The target is a PIN domain-containing protein from a Micrarchaeota archaeon.

Target sequence: MATKICLDTDVVLDFFKGDMKTVQKIKQYSQADKLCLTSLSYFELLTVIRGSPRWEIVNIVEKMEMLDFDRKAAVRASKIYENAVETHLQLGMRELVIASVCISNKALLLTGKRQPYEGIKGLKFV

Starting minibinder: MSEVEEELARRYPVLFAAMLHMFMILAAAEDNSPEEVRRRIRVAREAIEVLRRYGSDADRRKGVALVESQLRDEEARLQ

Predicted complex (target, then binder):
Amino acid sequence: MATKICLDTDVVLDFFKGDMKTVQKIKQYSQADKLCLTSLSYFELLTVIRGSPRWEIVNIVEKMEMLDFDRKAAVRASKIYENAVETHLQLGMRELVIASVCISNKALLLTGKRQPYEGIKGLKFV
Amino acid sequence: MSEVEEELARRYPVLFAAMLHMFMILAAAEDNSPEEVRRRIRVAREAIEVLRRYGSDADRRKGVALVESQLRDEEARLQ
């Protein structure tokens, strides 16, 4: 099975802005791996994209595998949350959801900012 | 090329090029038969010509560079 590479919202936005480093990374990983997107990132893209043909971008993004925040991911999220409370880790709700979805799907996260995710055990990056 | 695609290339050259690039990346994940690769090469070459038709400003040069990078990847698939 191909490795799943989950694109964080910022990576997708940087790609469509033509950021060459981001374009090269996505191109590199798309050759052997499966590009994925969480439902949360999809929601964020639907609300953030402005001044551009939104529908055309959405049609392309929909071709990626969508990773949902399902019951399995919710259980993972609760465990991450409990650990964050016990260790006083400052963790945003978006990062909690994205990380739990990635972990439950054995997906590697491609993100422009790793720092908000630091401390989450089991989350792996590309 | 459709009227919508030409308008995107005219008004939003970097976005147009990036959208095409993502489409081709996703298409290449599905089908790399020589026929499909040659078709994508033709599309990329047309896109470059459309971008250049509307000027040579920095955004259009960036758009052309993005499509050229994808064109090179497709050409390599035919080797």

All structures and effects on binding described here come from a structure prediction model, not from laboratory experiments.

What does Met22Leu, in the binder's second helix, do to the starting design?

Prediction: A large loss. Met22 lies against a hydrophobic patch formed by target Phe15, Phe16, Ile60 and Met64, and with leucine the binder cannot be placed reliably. Leucine is also nonpolar, so its shorter, branched shape may be the problem. The starting design remains the template, the best design so far, on which each round builds.

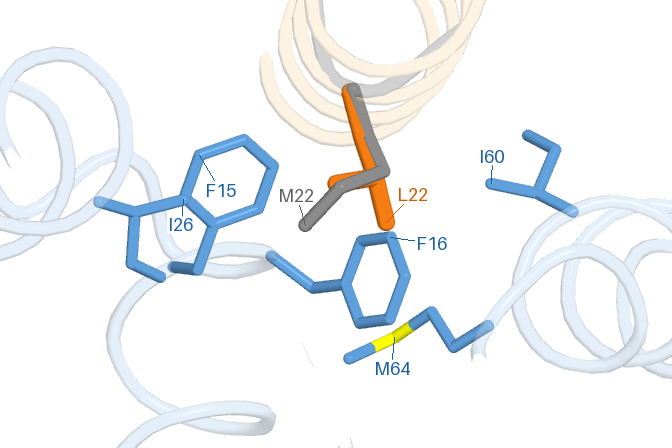
Met22Leu, with the old side chain in gray, the new one in orange, and target Phe15, Phe16, Ile60 and Met64 in blue. Dashes in these pictures mark polar contacts in a single prediction; the text counts only contacts that most of the models share.

How does Ile25Tyr, one turn along that helix, fare?

Prediction: It scores far below the template. Ile25 rests against target Phe15 and Lys27, whereas the variant's binding geometry is uncertain. An aromatic ring may be too bulky here.

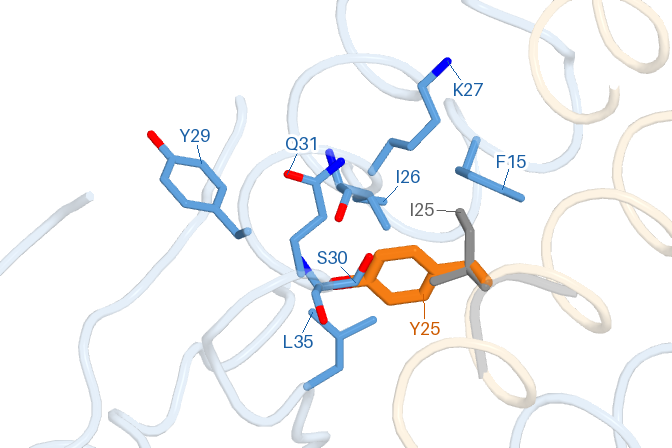
Ile25Tyr overlaid on the template's pose, near target Phe15, Ile26 and Lys27.

What about the neighboring substitution Leu26Met?

Prediction: It is computed to be strongly unfavorable. Leu26 contacts target Lys63 and Met64, but methionine yields no dependable complex, suggesting that hydrophobicity alone is not enough.

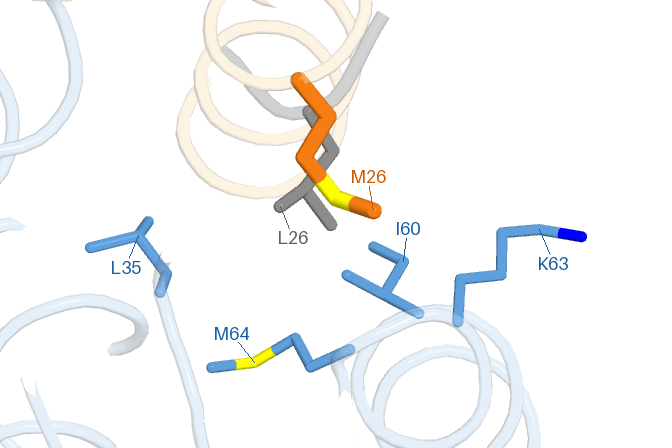
Leu26Met beside target Ile60, Lys63 and Met64.

What happens when Phe23Ala removes a ring from the second helix?

Prediction: The variant scores above the template and replaces it. Phe23 leans on target Lys63, while alanine only grazes target Ile60. Elsewhere, binder Glu30 gains a salt bridge to target Lys34, so losing the ring may let the helix settle differently.

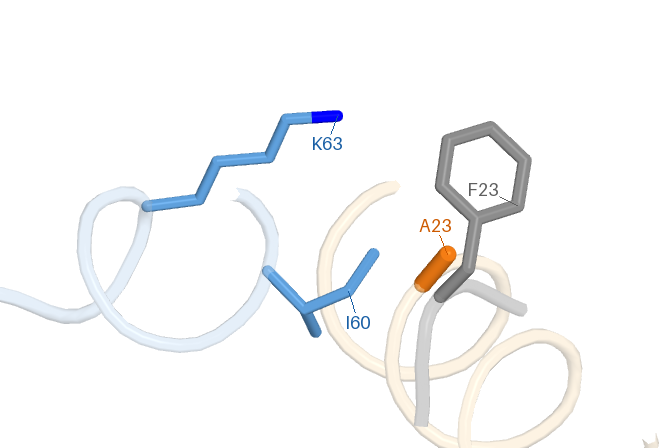
Phe23Ala with target Ile60 and Lys63.

How does Met22Ile compare with this template?

Prediction: It is far inferior by the score. Methionine's contacts across the target's hydrophobic patch give way to an uncertain arrangement. As with leucine, a branched side chain probably lacks the reach and flexibility needed.

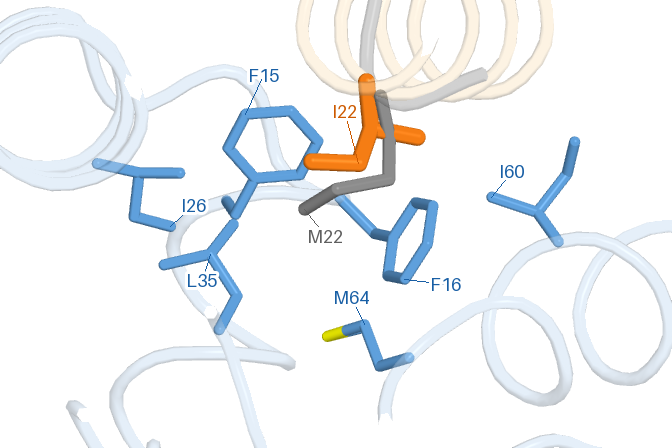
Met22Ile among target Phe15, Phe16, Ile60 and Met64.

What comes of shortening a side chain with Leu26Val?

Prediction: A large loss. Valine keeps the contact with target Lys63 but no longer reaches target Met64, and binder Met22 loses that contact too. Covering Met64 appears to matter.

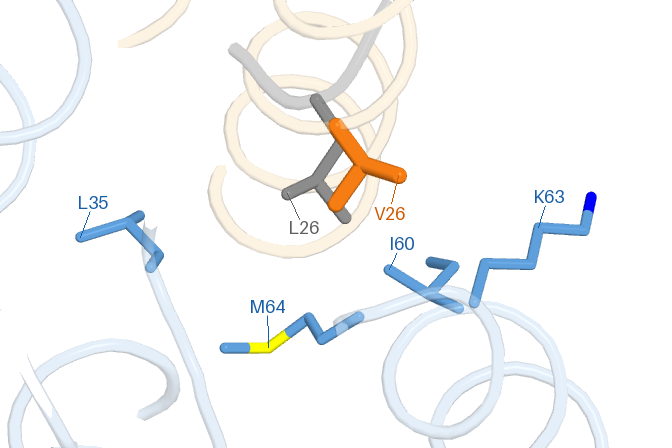
Leu26Val near target Ile60, Lys63 and Met64.

In the binder's fourth helix, what is the effect of Ser69Gln?

Prediction: The variant is predicted to bind much more weakly. Serine hydrogen-bonds to target Lys27, while glutamine merely brushes target Gln24 and Lys27. The longer side chain probably puts its polar group out of position.

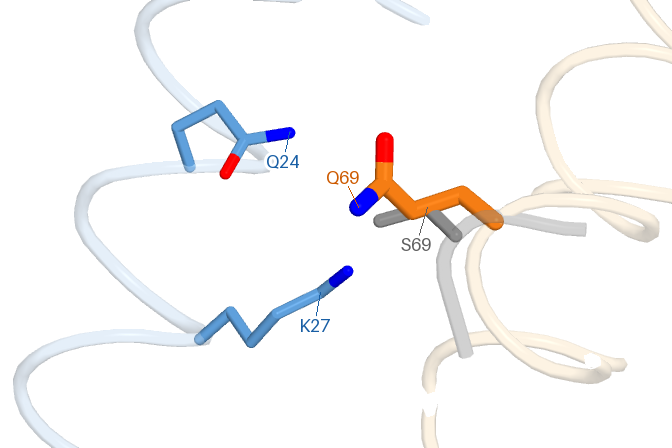
Ser69Gln with target Gln24 and Lys27.

How does the pair Val14Arg/Leu15Tyr, early in the second helix, perform?

Prediction: It scores far below the template. Val14 only skims target Lys17 and Gly18, while Leu15 nestles against target Phe16, Pro53 and Ile57. The variant has no reliable placement. Disturbing the leucine's fit is a plausible cause, but neither substitution is tested alone.

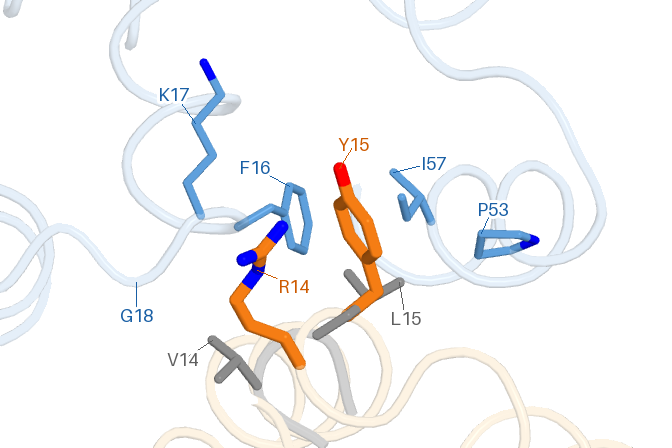
Val14Arg/Leu15Tyr near target Phe16, Lys17, Gly18, Pro53 and Ile57.

What does removing a methyl group with Ala18Gly do?

Prediction: It is computed to be highly unfavorable. Alanine fits against target Phe15 and Phe16, which glycine hardly reaches. Glycine may both leave a gap and loosen the second helix.

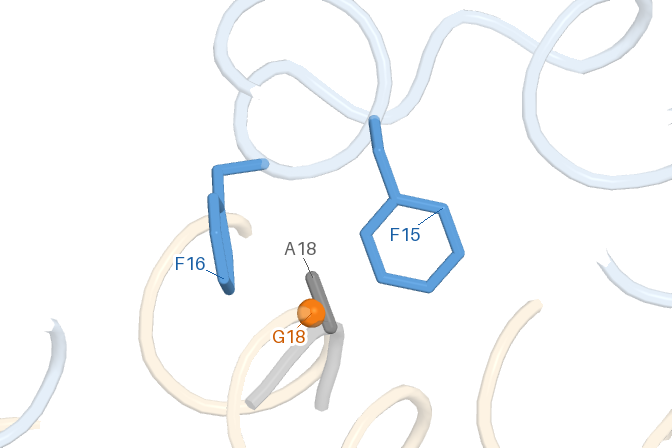
Ala18Gly beside target Phe15 and Phe16.

What follows from Leu8Tyr/Met22Tyr, in the first and second helices?

Prediction: A large loss. In the template, Leu8 meets target Pro53 and Glu56, and Met22 covers the hydrophobic patch. With both tyrosines, the model finds no convincing complex. Crowding at position 22 would fit its earlier sensitivity to shape, though either substitution could be responsible.

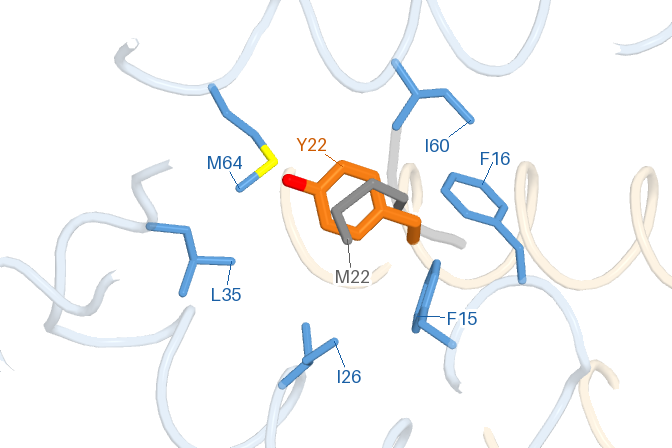
Met22Tyr among target Phe15, Phe16, Ile60 and Met64.

How does Val4Arg, in the first helix, fare?

Prediction: The variant is predicted to bind more tightly and becomes the template. Valine scarcely reaches target Glu56. Arginine forms a salt bridge with it and hydrogen-bonds to both the backbone and side chain of target Ser52. Its length and positive charge seem well suited to this polar spot.

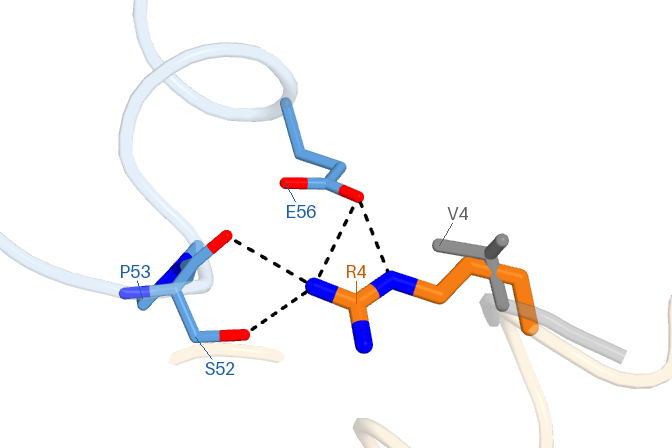
Val4Arg with target Ser52, Pro53 and Glu56.

What happens with Ala18Asp/Lys62Asp, in the second and fourth helices?

Prediction: The pair is far inferior by the score. Ala18 sits against target Phe15 and Phe16, and Lys62 hydrogen-bonds to the backbone of target Gly18, but the variant's position is unresolved. Burying a charge against aromatic rings is costly, and aspartate cannot replace lysine as a hydrogen bond donor, so both may contribute.

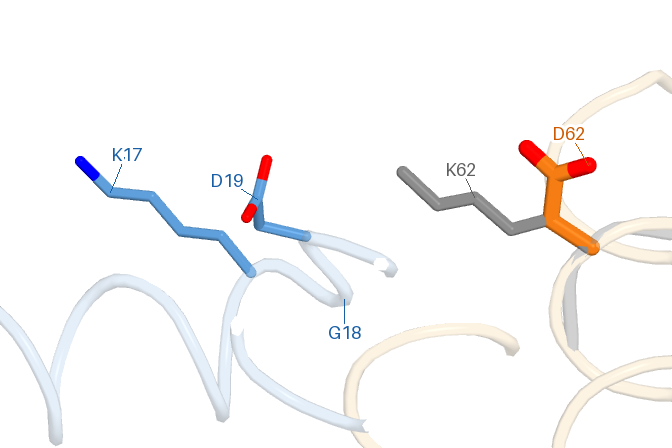
Lys62Asp overlaid on the template's pose, near target Lys17, Gly18 and Asp19.

Back in the first helix, what does Arg4Ile do?

Prediction: It scores below the template. The hydrogen bonds to target Ser52 and the salt bridge to target Glu56 disappear, leaving only a faint contact with Glu56. This supports the idea that arginine's polar interactions give it its advantage.

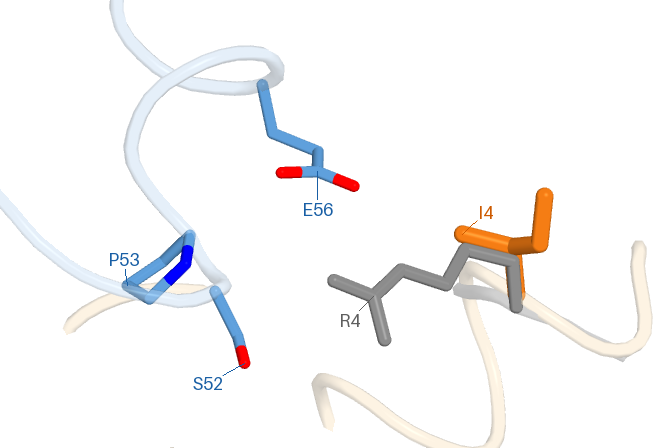
Arg4Ile beside target Ser52, Pro53 and Glu56.

How does the second helix respond to Leu26Lys?

Prediction: Binding is predicted to be much weaker. Leu26 lies against target Met64 in this template, and lysine leaves the complex poorly defined. A charge probably suits that nonpolar contact badly.

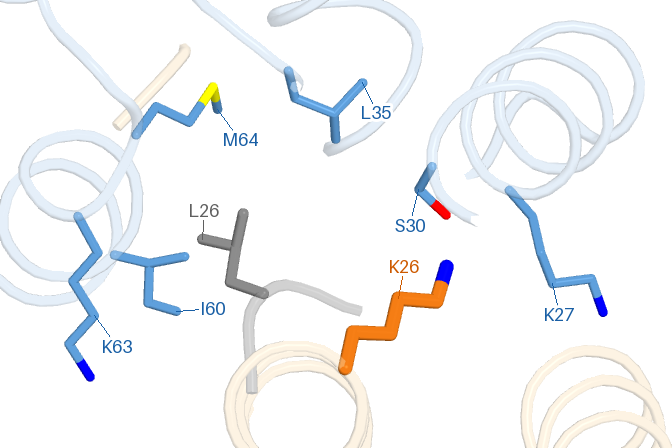
Leu26Lys overlaid on the template's pose, near target Ile60, Lys63 and Met64.

What about Tyr12Met, in the loop between the first two helices?

Prediction: A gain, which is carried into the template. Tyrosine only grazes target Ser52, whereas methionine settles against target Pro53, perhaps because a flexible nonpolar chain fits the proline ring better. Binder Lys62 also gains contact with target Met20, while binder Leu8 and Asp73 lose their close packing with target Glu56 and Lys27, respectively.

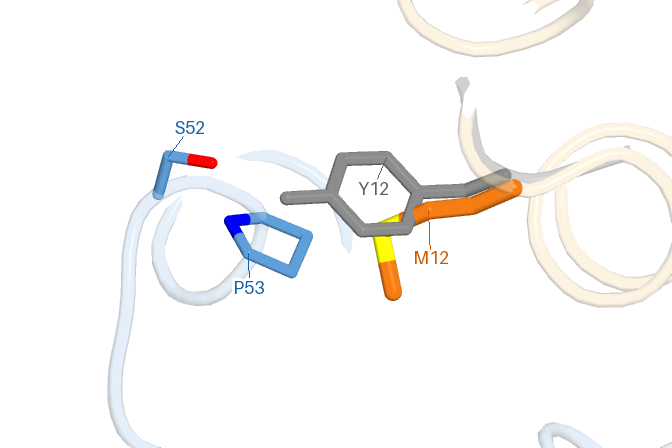
Tyr12Met with target Ser52 and Pro53.

What is the effect of Ala17Gly/Met19Ile, both in the second helix?

Prediction: The pair is computed to be strongly unfavorable. Ala17 has no consistent target contact, but Met19 spans target Phe16, Glu56, Ile57 and Ile60. The variant cannot be placed with confidence. Glycine could destabilize the helix and isoleucine could fit poorly, and this round does not separate the two.

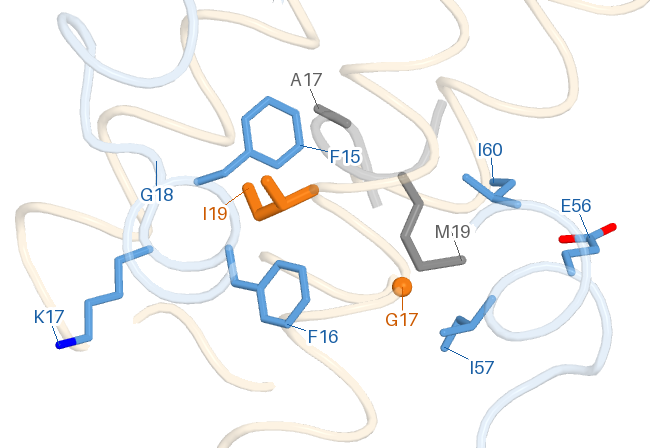
Ala17Gly/Met19Ile near target Phe16, Glu56, Ile57 and Ile60.

How does His21Val/Lys62His, in the second and fourth helices, compare?

Prediction: It is superior by the score and becomes the template. Val21 retains histidine's contact with target Phe15 but gives up target Val23. His62, like lysine, hydrogen-bonds to the backbone of target Gly18 and rests against target Met20. These contacts do not explain the gain, and neither substitution can be credited alone.

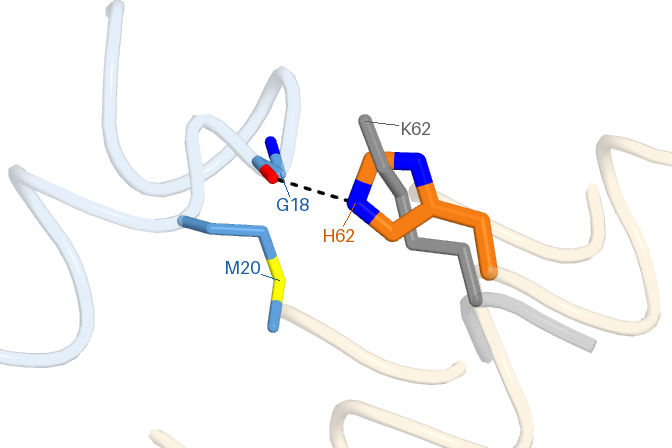
Lys62His with target Gly18 and Met20.

The best design overall carries Val4Arg/Tyr12Met/His21Val/Phe23Ala/Lys62His and scores far above the starting design, with a confidently predicted interface.

Final sequence: MSEREEELARRMPVLFAAMLVMAMILAAAEDNSPEEVRRRIRVAREAIEVLRRYGSDADRRHGVALVESQLRDEEARLQ

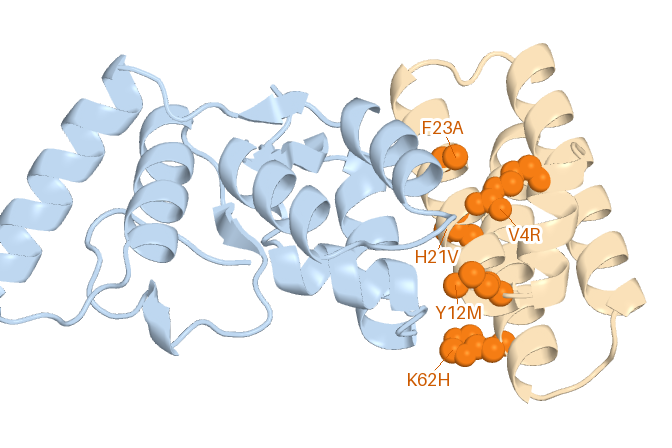
The whole final complex, with the target in pale blue, the binder in pale orange and side chains that differ from the start as orange spheres.

For this target, the predictions favor a closely fitted nonpolar helix laid across target Phe15, Phe16, Ile57, Ile60 and Met64. On the binder, that means leucines at 15 and 26, a small alanine at 18, flexible methionines at 19 and 22, and isoleucine at 25. Single substitutions support the choices at 18, 22, 25 and 26, while those at 15 and 19 rest on contacts and paired changes. Alanine is preferred to phenylalanine at 23.

Around this core, the predictions favor arginine at binder position 4 for target Ser52 and Glu56, methionine at 12 for target Pro53, and a short serine at 69 for target Lys27, which also forms a salt bridge with binder Asp73. Binder Leu66 covers target Met20 and Val23. Valine at 21 and histidine at 62 are favored as a pair that preserves the hydrogen bond to target Gly18.

The changes to avoid are large rings, charges or glycine in the binder's nonpolar face, and glutamine at 69. Even conservative swaps at 22 and 26 bring large predicted losses, so this surface appears to need the proper shape as well as hydrophobicity.